Designing a minibinder against SdhE

The surface we want to cover is a largely helical patch on SdhE, an FAD assembly factor from Methylophilaceae. It combines exposed leucines and a tryptophan with acidic and basic side chains.

Here is the target: MMADAQTANTPTIDTHDAELRRMEWRCRRGMLEMDLLFVDFVSRHLPSLSDTQISALDKLLDLPDNELWNLVSEGEDVSDLATAQVLTMLRSKQ

And here is our 63-residue starting binder: NDERELRRLIRDPEAARRLIDLARRRGYSIARIVRAMRALIKLFGDNVDEIAEMLKDYLRRRQ

This is the structural model for those sequences.
């Protein structure tokens, strides 16, 4: 690997597309209602997430489907603000 | 009967038929579609037509 300090040639489209596909892959959970929410969420909200919200999403994606759906559908109290914000976005159809 | 329940939920017979056809093409049982519809209706409330369109769009675009 080169020690090029300018290696961030801003491959923004390619890197972003790869990250989006990776996130979409992780969002394909086999639970149809959940998958539908994530597809909409990725399209409408992912580009505008803050760093803390991206971190929160990453942790949510590690949860089993039933736990994640309970958080989304029941409005379970979560202590982390960024996590709560992401869950609100998942609940939103807009 | 899951097909009957789906028609009850959606009301528009053509919309229900198209969703059933798409689900079968993609390997989803109608029971799974009904479950998803009920879960999404509980979450979003009264927007059944929009929810059905979201499901159809998802199934059309499935990769």
């Amino acid at each position: 690997m080169m020690a090029d300090a300018q290696t961030a040639n801003t491959p923004t489209i390619d890197t972003h597309d790869a990250e989006l596909r990776r996130m979409e892959w992780r969002c394909r959970r086999g639970m149809l209602e959940m998958d539908l929410l994530f597809v909409d969420f990725v399209s409408r909200h992912l580009p505008s997430l803050s760093d803390t919200q991206i971190s929160a999403l990453d942790k949510l994606l590690d949860l089993p489907d039933n736990e994640l759906w309970n958080l989304v559908s029941e409005g379970e109290d979560v202590s982390d603000l960024a996590t709560a914000q992401v869950l609100t976005m998942l609940r939103s159809k807009q | 009967n899951d097909e009957r329940e789906l028609r009850r939920l959606i009301r528009d017979p053509e919309a229900a038929r198209r969703l059933i056809d798409l689900a079968r093409r993609r390997g989803y049982s109608i029971a799974r579609i009904v479950r998803a519809m009920r879960a999404l209706i509980k979450l979003f409330g009264d927007n059944v037509d929009e929810i059905a369109e979201m499901l159809k769009d998802y199934l059309r675009r499935r990769q």

The binder lays its third and fourth helices across the target's L32, E33, L36 and L37, reaching out to W69 and K93. All the structures and binding effects we discuss come from computer prediction, with no laboratory measurement. Each trial mutates the best binder so far, which we call the parent.

We begin with R32E, in the binder's third helix, where the arginine hydrogen-bonds to the backbone of target G30. According to the prediction, the variant binds better than the parent, and it becomes the new parent. The glutamate loses that hydrogen bond and only grazes target L32. The contacts don't explain the gain, though they suggest the bond is dispensable.

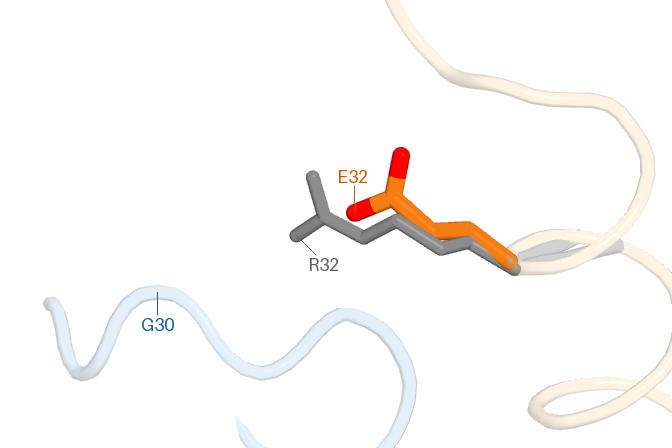
R32E beside target G30, with the old side chain gray, the new one orange and target residues blue. The close-ups each come from a single predicted structure, whose polar contacts are dashed; a bond that most other predictions lack is treated as absent in the text.

Next is D2P, at the start of the first helix, where the aspartate makes no lasting contact with the target. Carrying D2P, the binder is predicted to attach about as firmly, so we keep the parent. The proline also stays clear of the target, which probably explains the indifference.

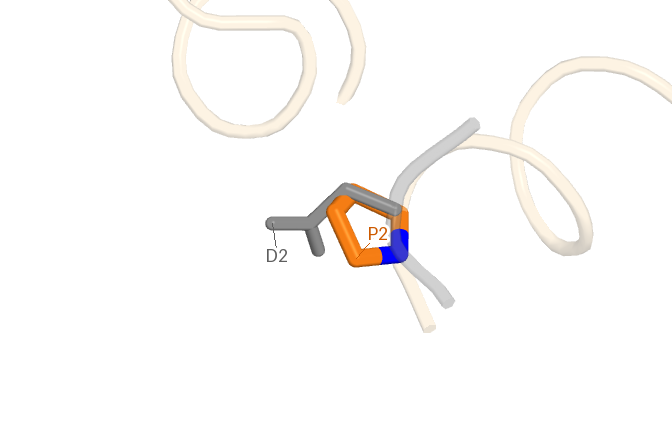
D2P, with no target residue near enough to show.

The third trial pairs F44Y with Y58D. F44, in the third helix, rests against target L37 and K93, while Y58, in the fourth, lies across target L32, D35, L36 and V39. With both mutations, the predicted affinity falls sharply, and we discard them. Y44 keeps its contacts and adds a hydrogen bond to the backbone of target R91, but D58 reaches only L36. Replacing a broad ring with a negative charge near target D35 looks costly, though we cannot separate the two mutations.

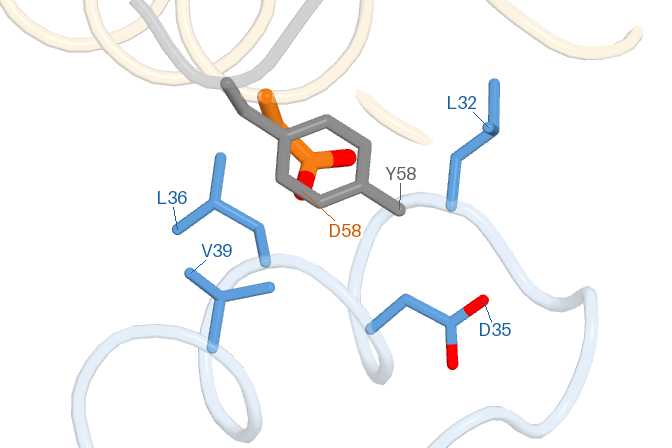
Y58D with target L32, D35, L36 and V39.

Now take R62W, in the binder's tail, where the arginine sits near a like charge, target R28. After this mutation, the computed affinity is about the same, and the parent stays. The tryptophan removes that pairing and leans on target V39, but apparently neither matters much at a chain end.

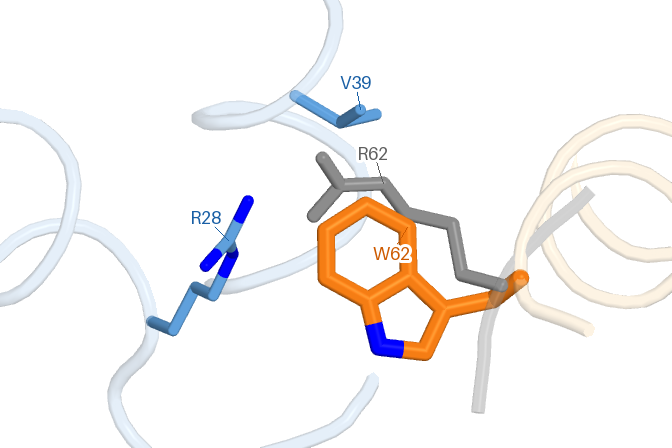
R62W with target R28 and V39.

The fifth trial combines I10V, at a loop position with no stable target contact, and Y58F, at the ring covering target L32, D35, L36 and V39. This variant is predicted to be a stronger binder than the parent, and both mutations carry forward. V10 remains off the interface, and F58 touches the same four residues. The hydroxyl thus seems unnecessary on this mostly nonpolar patch, although either mutation could supply the gain.

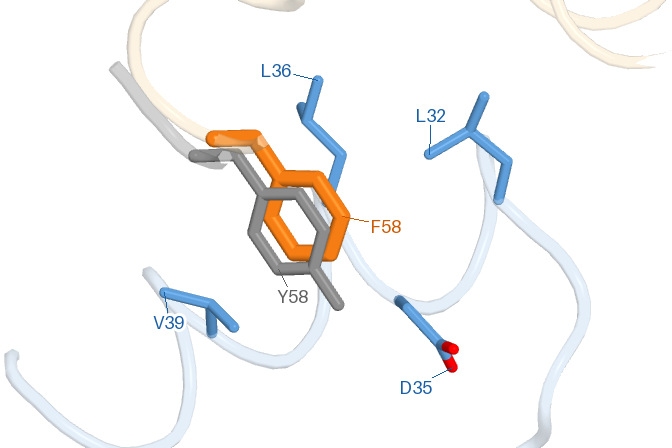
Y58F with target L32, D35, L36 and V39.

Then come Y28F, L43M and F44H together. The binder's loop residue Y28 touches target L32; in the third helix, L43 meets target L37 and W69, and F44 meets L37 and K93. The prediction has this variant binding far worse than the parent, so it is dropped. F28 keeps its contact, M43 extends to target S73 and R91, and H44 loses L37. A polar histidine may cover that leucine poorly, or the methionine may fit badly.

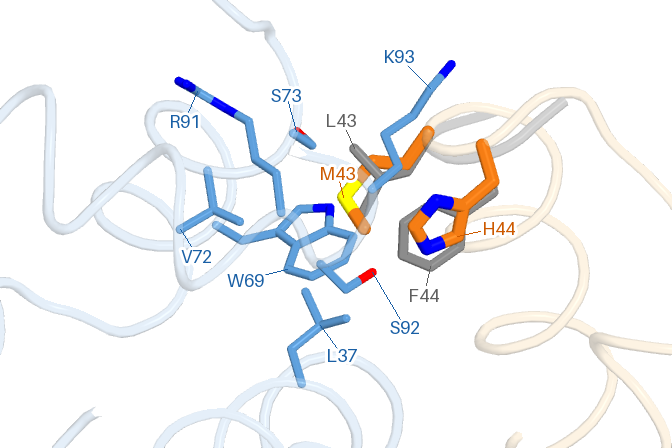
L43M and F44H among target L37, W69, V72, S73, R91 and K93.

The seventh trial makes L43F alone, replacing the leucine that sits against target L37 and W69. Carrying it, the binder is expected to attach much less firmly, and we keep the leucine. The ring retains both neighbours and adds target V72, S73 and R91. So more contacts need not mean a better fit; this spot probably selects for shape.

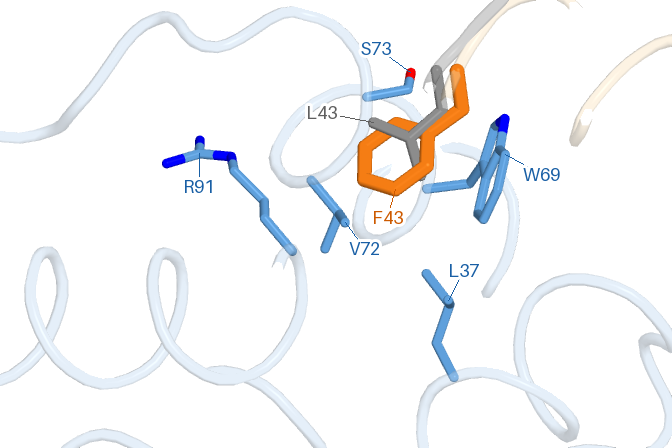
L43F with target L37, W69, V72, S73 and R91.

Next we pair A36L with L43N. A36, in the third helix, lies against target L32 and E33, and L43 against L37 and W69. With these mutations, the modelled affinity drops steeply, and neither is kept. The variant has no reliable docked position, so we cannot read new contacts. Crowding at 36 and a polar amide on nonpolar surface at 43 are both plausible causes.

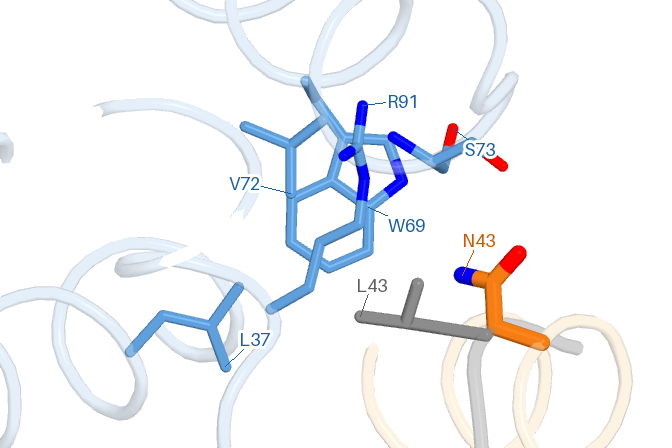
L43N, with the variant overlaid on the parent's pose, near target L37, W69, V72, S73 and R91.

The ninth trial brings I33V, D46A and N47S. The binder's I33, in the third helix, just brushes target L32, and the two loop residues have no persistent target contact in this parent. After these mutations, the predicted affinity is higher, and all three join the parent. V33 still brushes L32, the loop pair stays off the target, and binder M54 loses a contact with target K93. Nothing in those contacts accounts for the improvement.

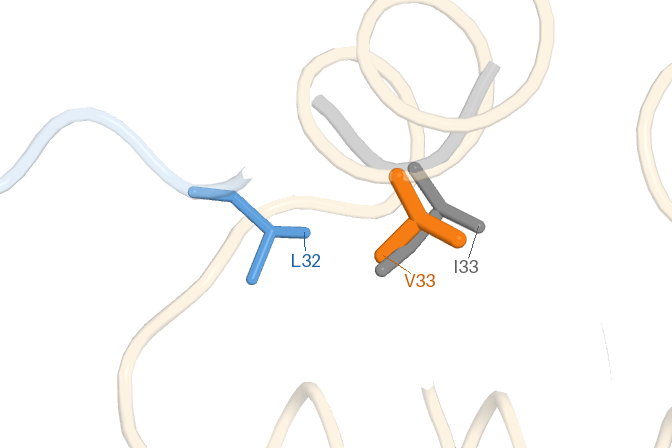
I33V beside target L32.

Now consider I20L, in the second helix, where the isoleucine has no regular contact with the target. The variant is predicted to be much like the parent in binding, and we leave it behind. The leucine stays off the interface too, as we might expect for such a conservative swap.

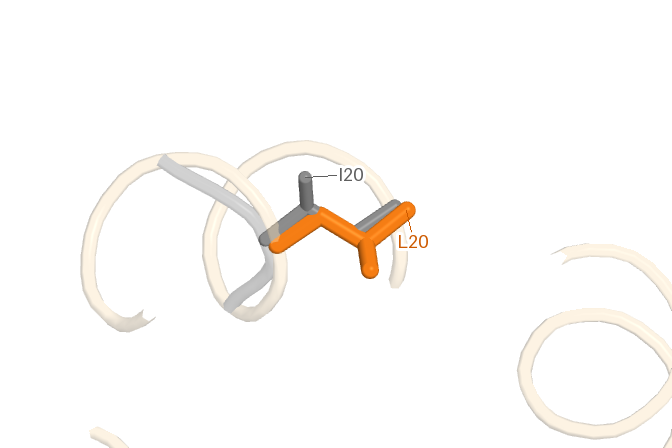
I20L, with no target residue within drawing range.

The eleventh trial is A39I, at a third-helix alanine that nestles against target E33 and W69. According to the prediction, this variant binds far worse than the parent, so the alanine stays. Isoleucine touches the same two residues. Its branched bulk presumably gains nothing and keeps the helix from sitting close.

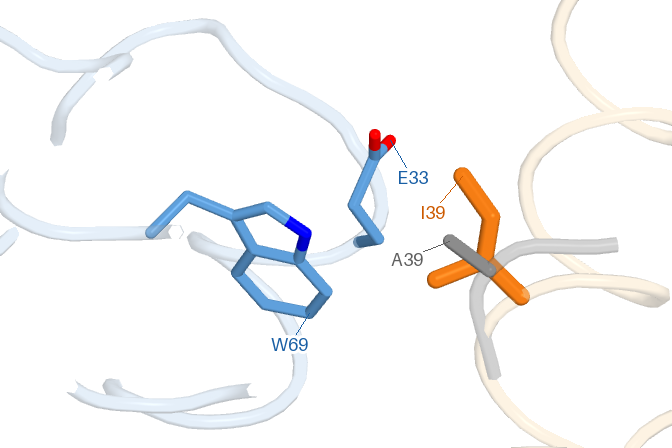
A39I with target E33 and W69.

Then we combine I20L, A39G and I41M. Of the old residues, only A39 steadily touches the target, at E33 and W69; I41 shares its helix. Carrying all three, the binder is predicted to hold about as firmly, and the parent is unchanged. L20 and M41 make no lasting target contact, G39 only skims W69, and binder L40 picks up target L36. In this company at least, position 39 seems to tolerate shrinking.

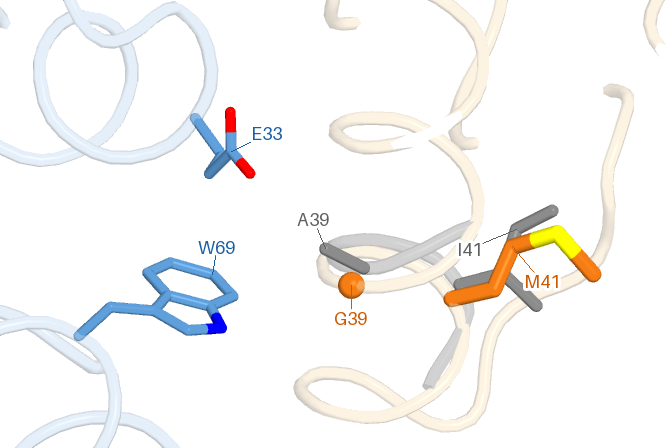
A39G and I41M, with target E33 and W69.

The thirteenth trial is L40A, at a third-helix leucine lying against target E33. With it, the computed affinity falls a long way, and we retain the leucine. The alanine hardly reaches target L36. Elsewhere, binder R35 gains packing against E33, while the salt bridge from binder E50 to target K93 disappears. Removing this bulk probably leaves a gap and shifts the interface.

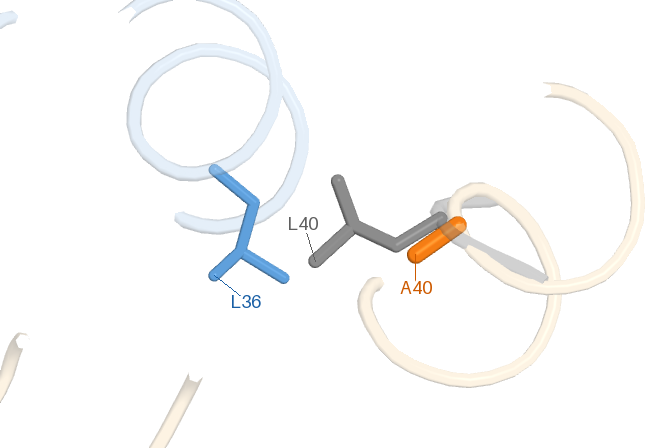
L40A near target L36, with the parent overlaid on the new pose.

Next come R35N, L43H and F44Y, all in the third helix. R35 forms a salt bridge with target E33, L43 now touches target L37, W69 and S73, and F44 touches L37 and K93. After these mutations, the predicted affinity is much lower, and we set them aside. N35 loses hold of the target, H43 trades S73 for V72 and R91, and Y44 keeps its neighbours. The lost charge pair and the polar ring at 43 are both suspects, but neither is tested alone.

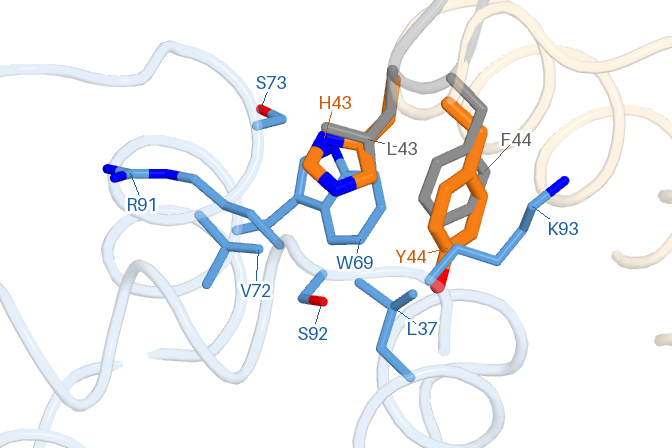
L43H and F44Y among target L37, W69, V72, S73, R91 and K93.

The fifteenth trial joins A39V to L59I. A39 sits against target E33 and W69, while L59, in the fourth helix, scarcely meets target L32. The variant is predicted to be a far weaker binder than the parent, and is not kept. Its placement on the target is too uncertain to describe. Crowding at 39 would agree with A39I, though L59I may contribute.

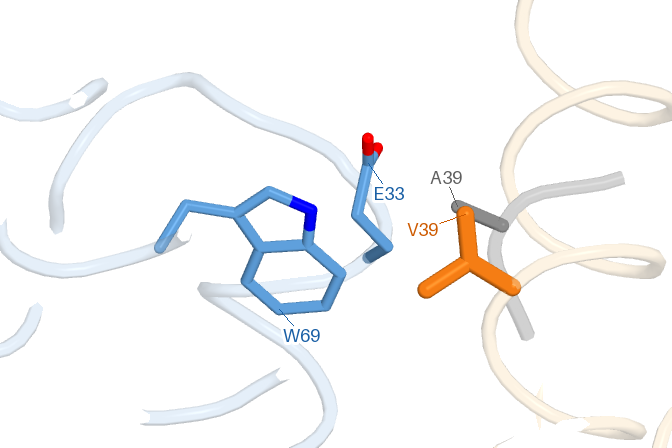
A39V with target E33 and W69.

Now take A36M, at the alanine tucked against target L32 and E33. The prediction has it binding much worse than the parent, so we keep alanine. Again, no dependable bound arrangement emerges. This time a single mutation is responsible, suggesting that position 36 lacks room for a long side chain, which also fits the A36L variant.

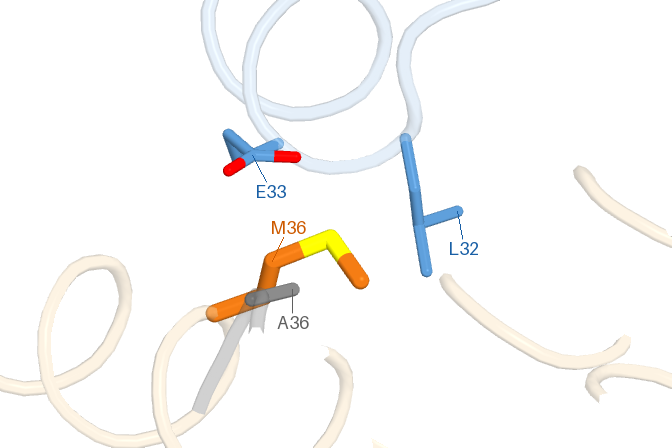
A36M with target L32 and E33.

The seventeenth trial pairs L43V with L55Y. L43 contacts target L37, W69 and S73, and L55, in the fourth helix, covers target L32 and L36. Carrying both, the binder is expected to attach far less firmly, and the parent stands. The model cannot settle on where this variant sits. Valine may be too short, or tyrosine too large; the pair cannot tell us which.

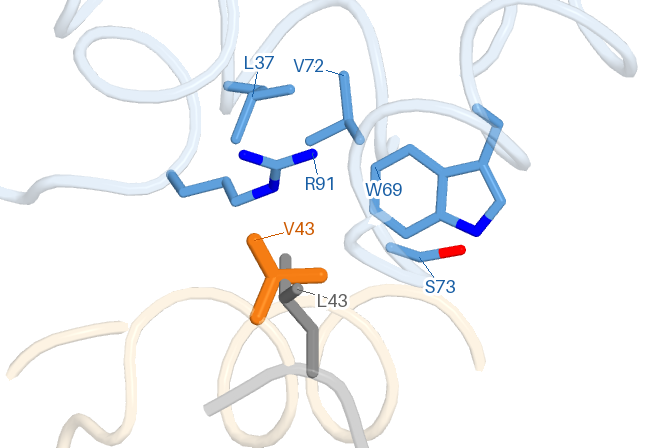
L43V with target L37, W69, V72, S73 and R91.

Our best design is therefore the one from the ninth trial, carrying I10V, R32E, I33V, D46A, N47S and Y58F. It is predicted to bind far better than the starting design, with a confidently modelled interface.

Here is its sequence: NDERELRRLVRDPEAARRLIDLARRRGYSIAEVVRAMRALIKLFGASVDEIAEMLKDFLRRRQ

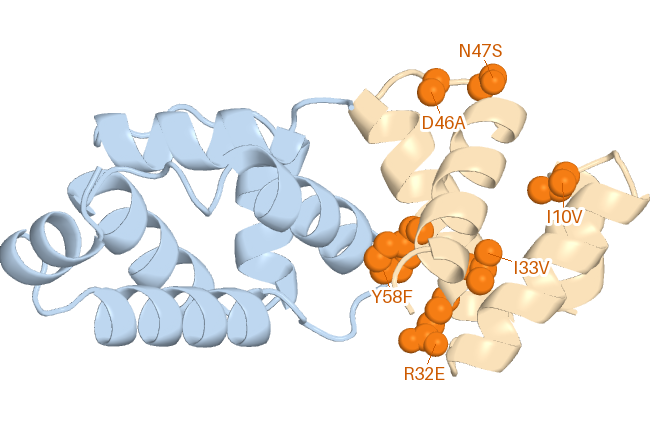
The final complex, with the target pale blue, the binder pale orange and the mutated side chains as orange spheres.

So what does this target want? The predictions favor a close nonpolar fit, with small binder residues at 36 and 39, where the third helix approaches target L32, E33 and W69. They favor leucine at 40, against target E33, and at 43, against L37 and W69. Every variant replacing L43 fares much worse, though only phenylalanine is tried alone.

Around that center, the favored binder keeps F44 on target L37 and K93, and covers the patch around L32 and L36 with Y28, M54, L55 and an aromatic ring at 58. It also retains two salt bridges, binder R35 to target E33 and binder E50 to target K93, whose separate worth is untested, and it prefers glutamate to arginine at 32. The predictions advise against bulk at 36 or 39, trimming 40 and enlarging 43, and, less certainly, against polar substitutions at 43, 44 or 58.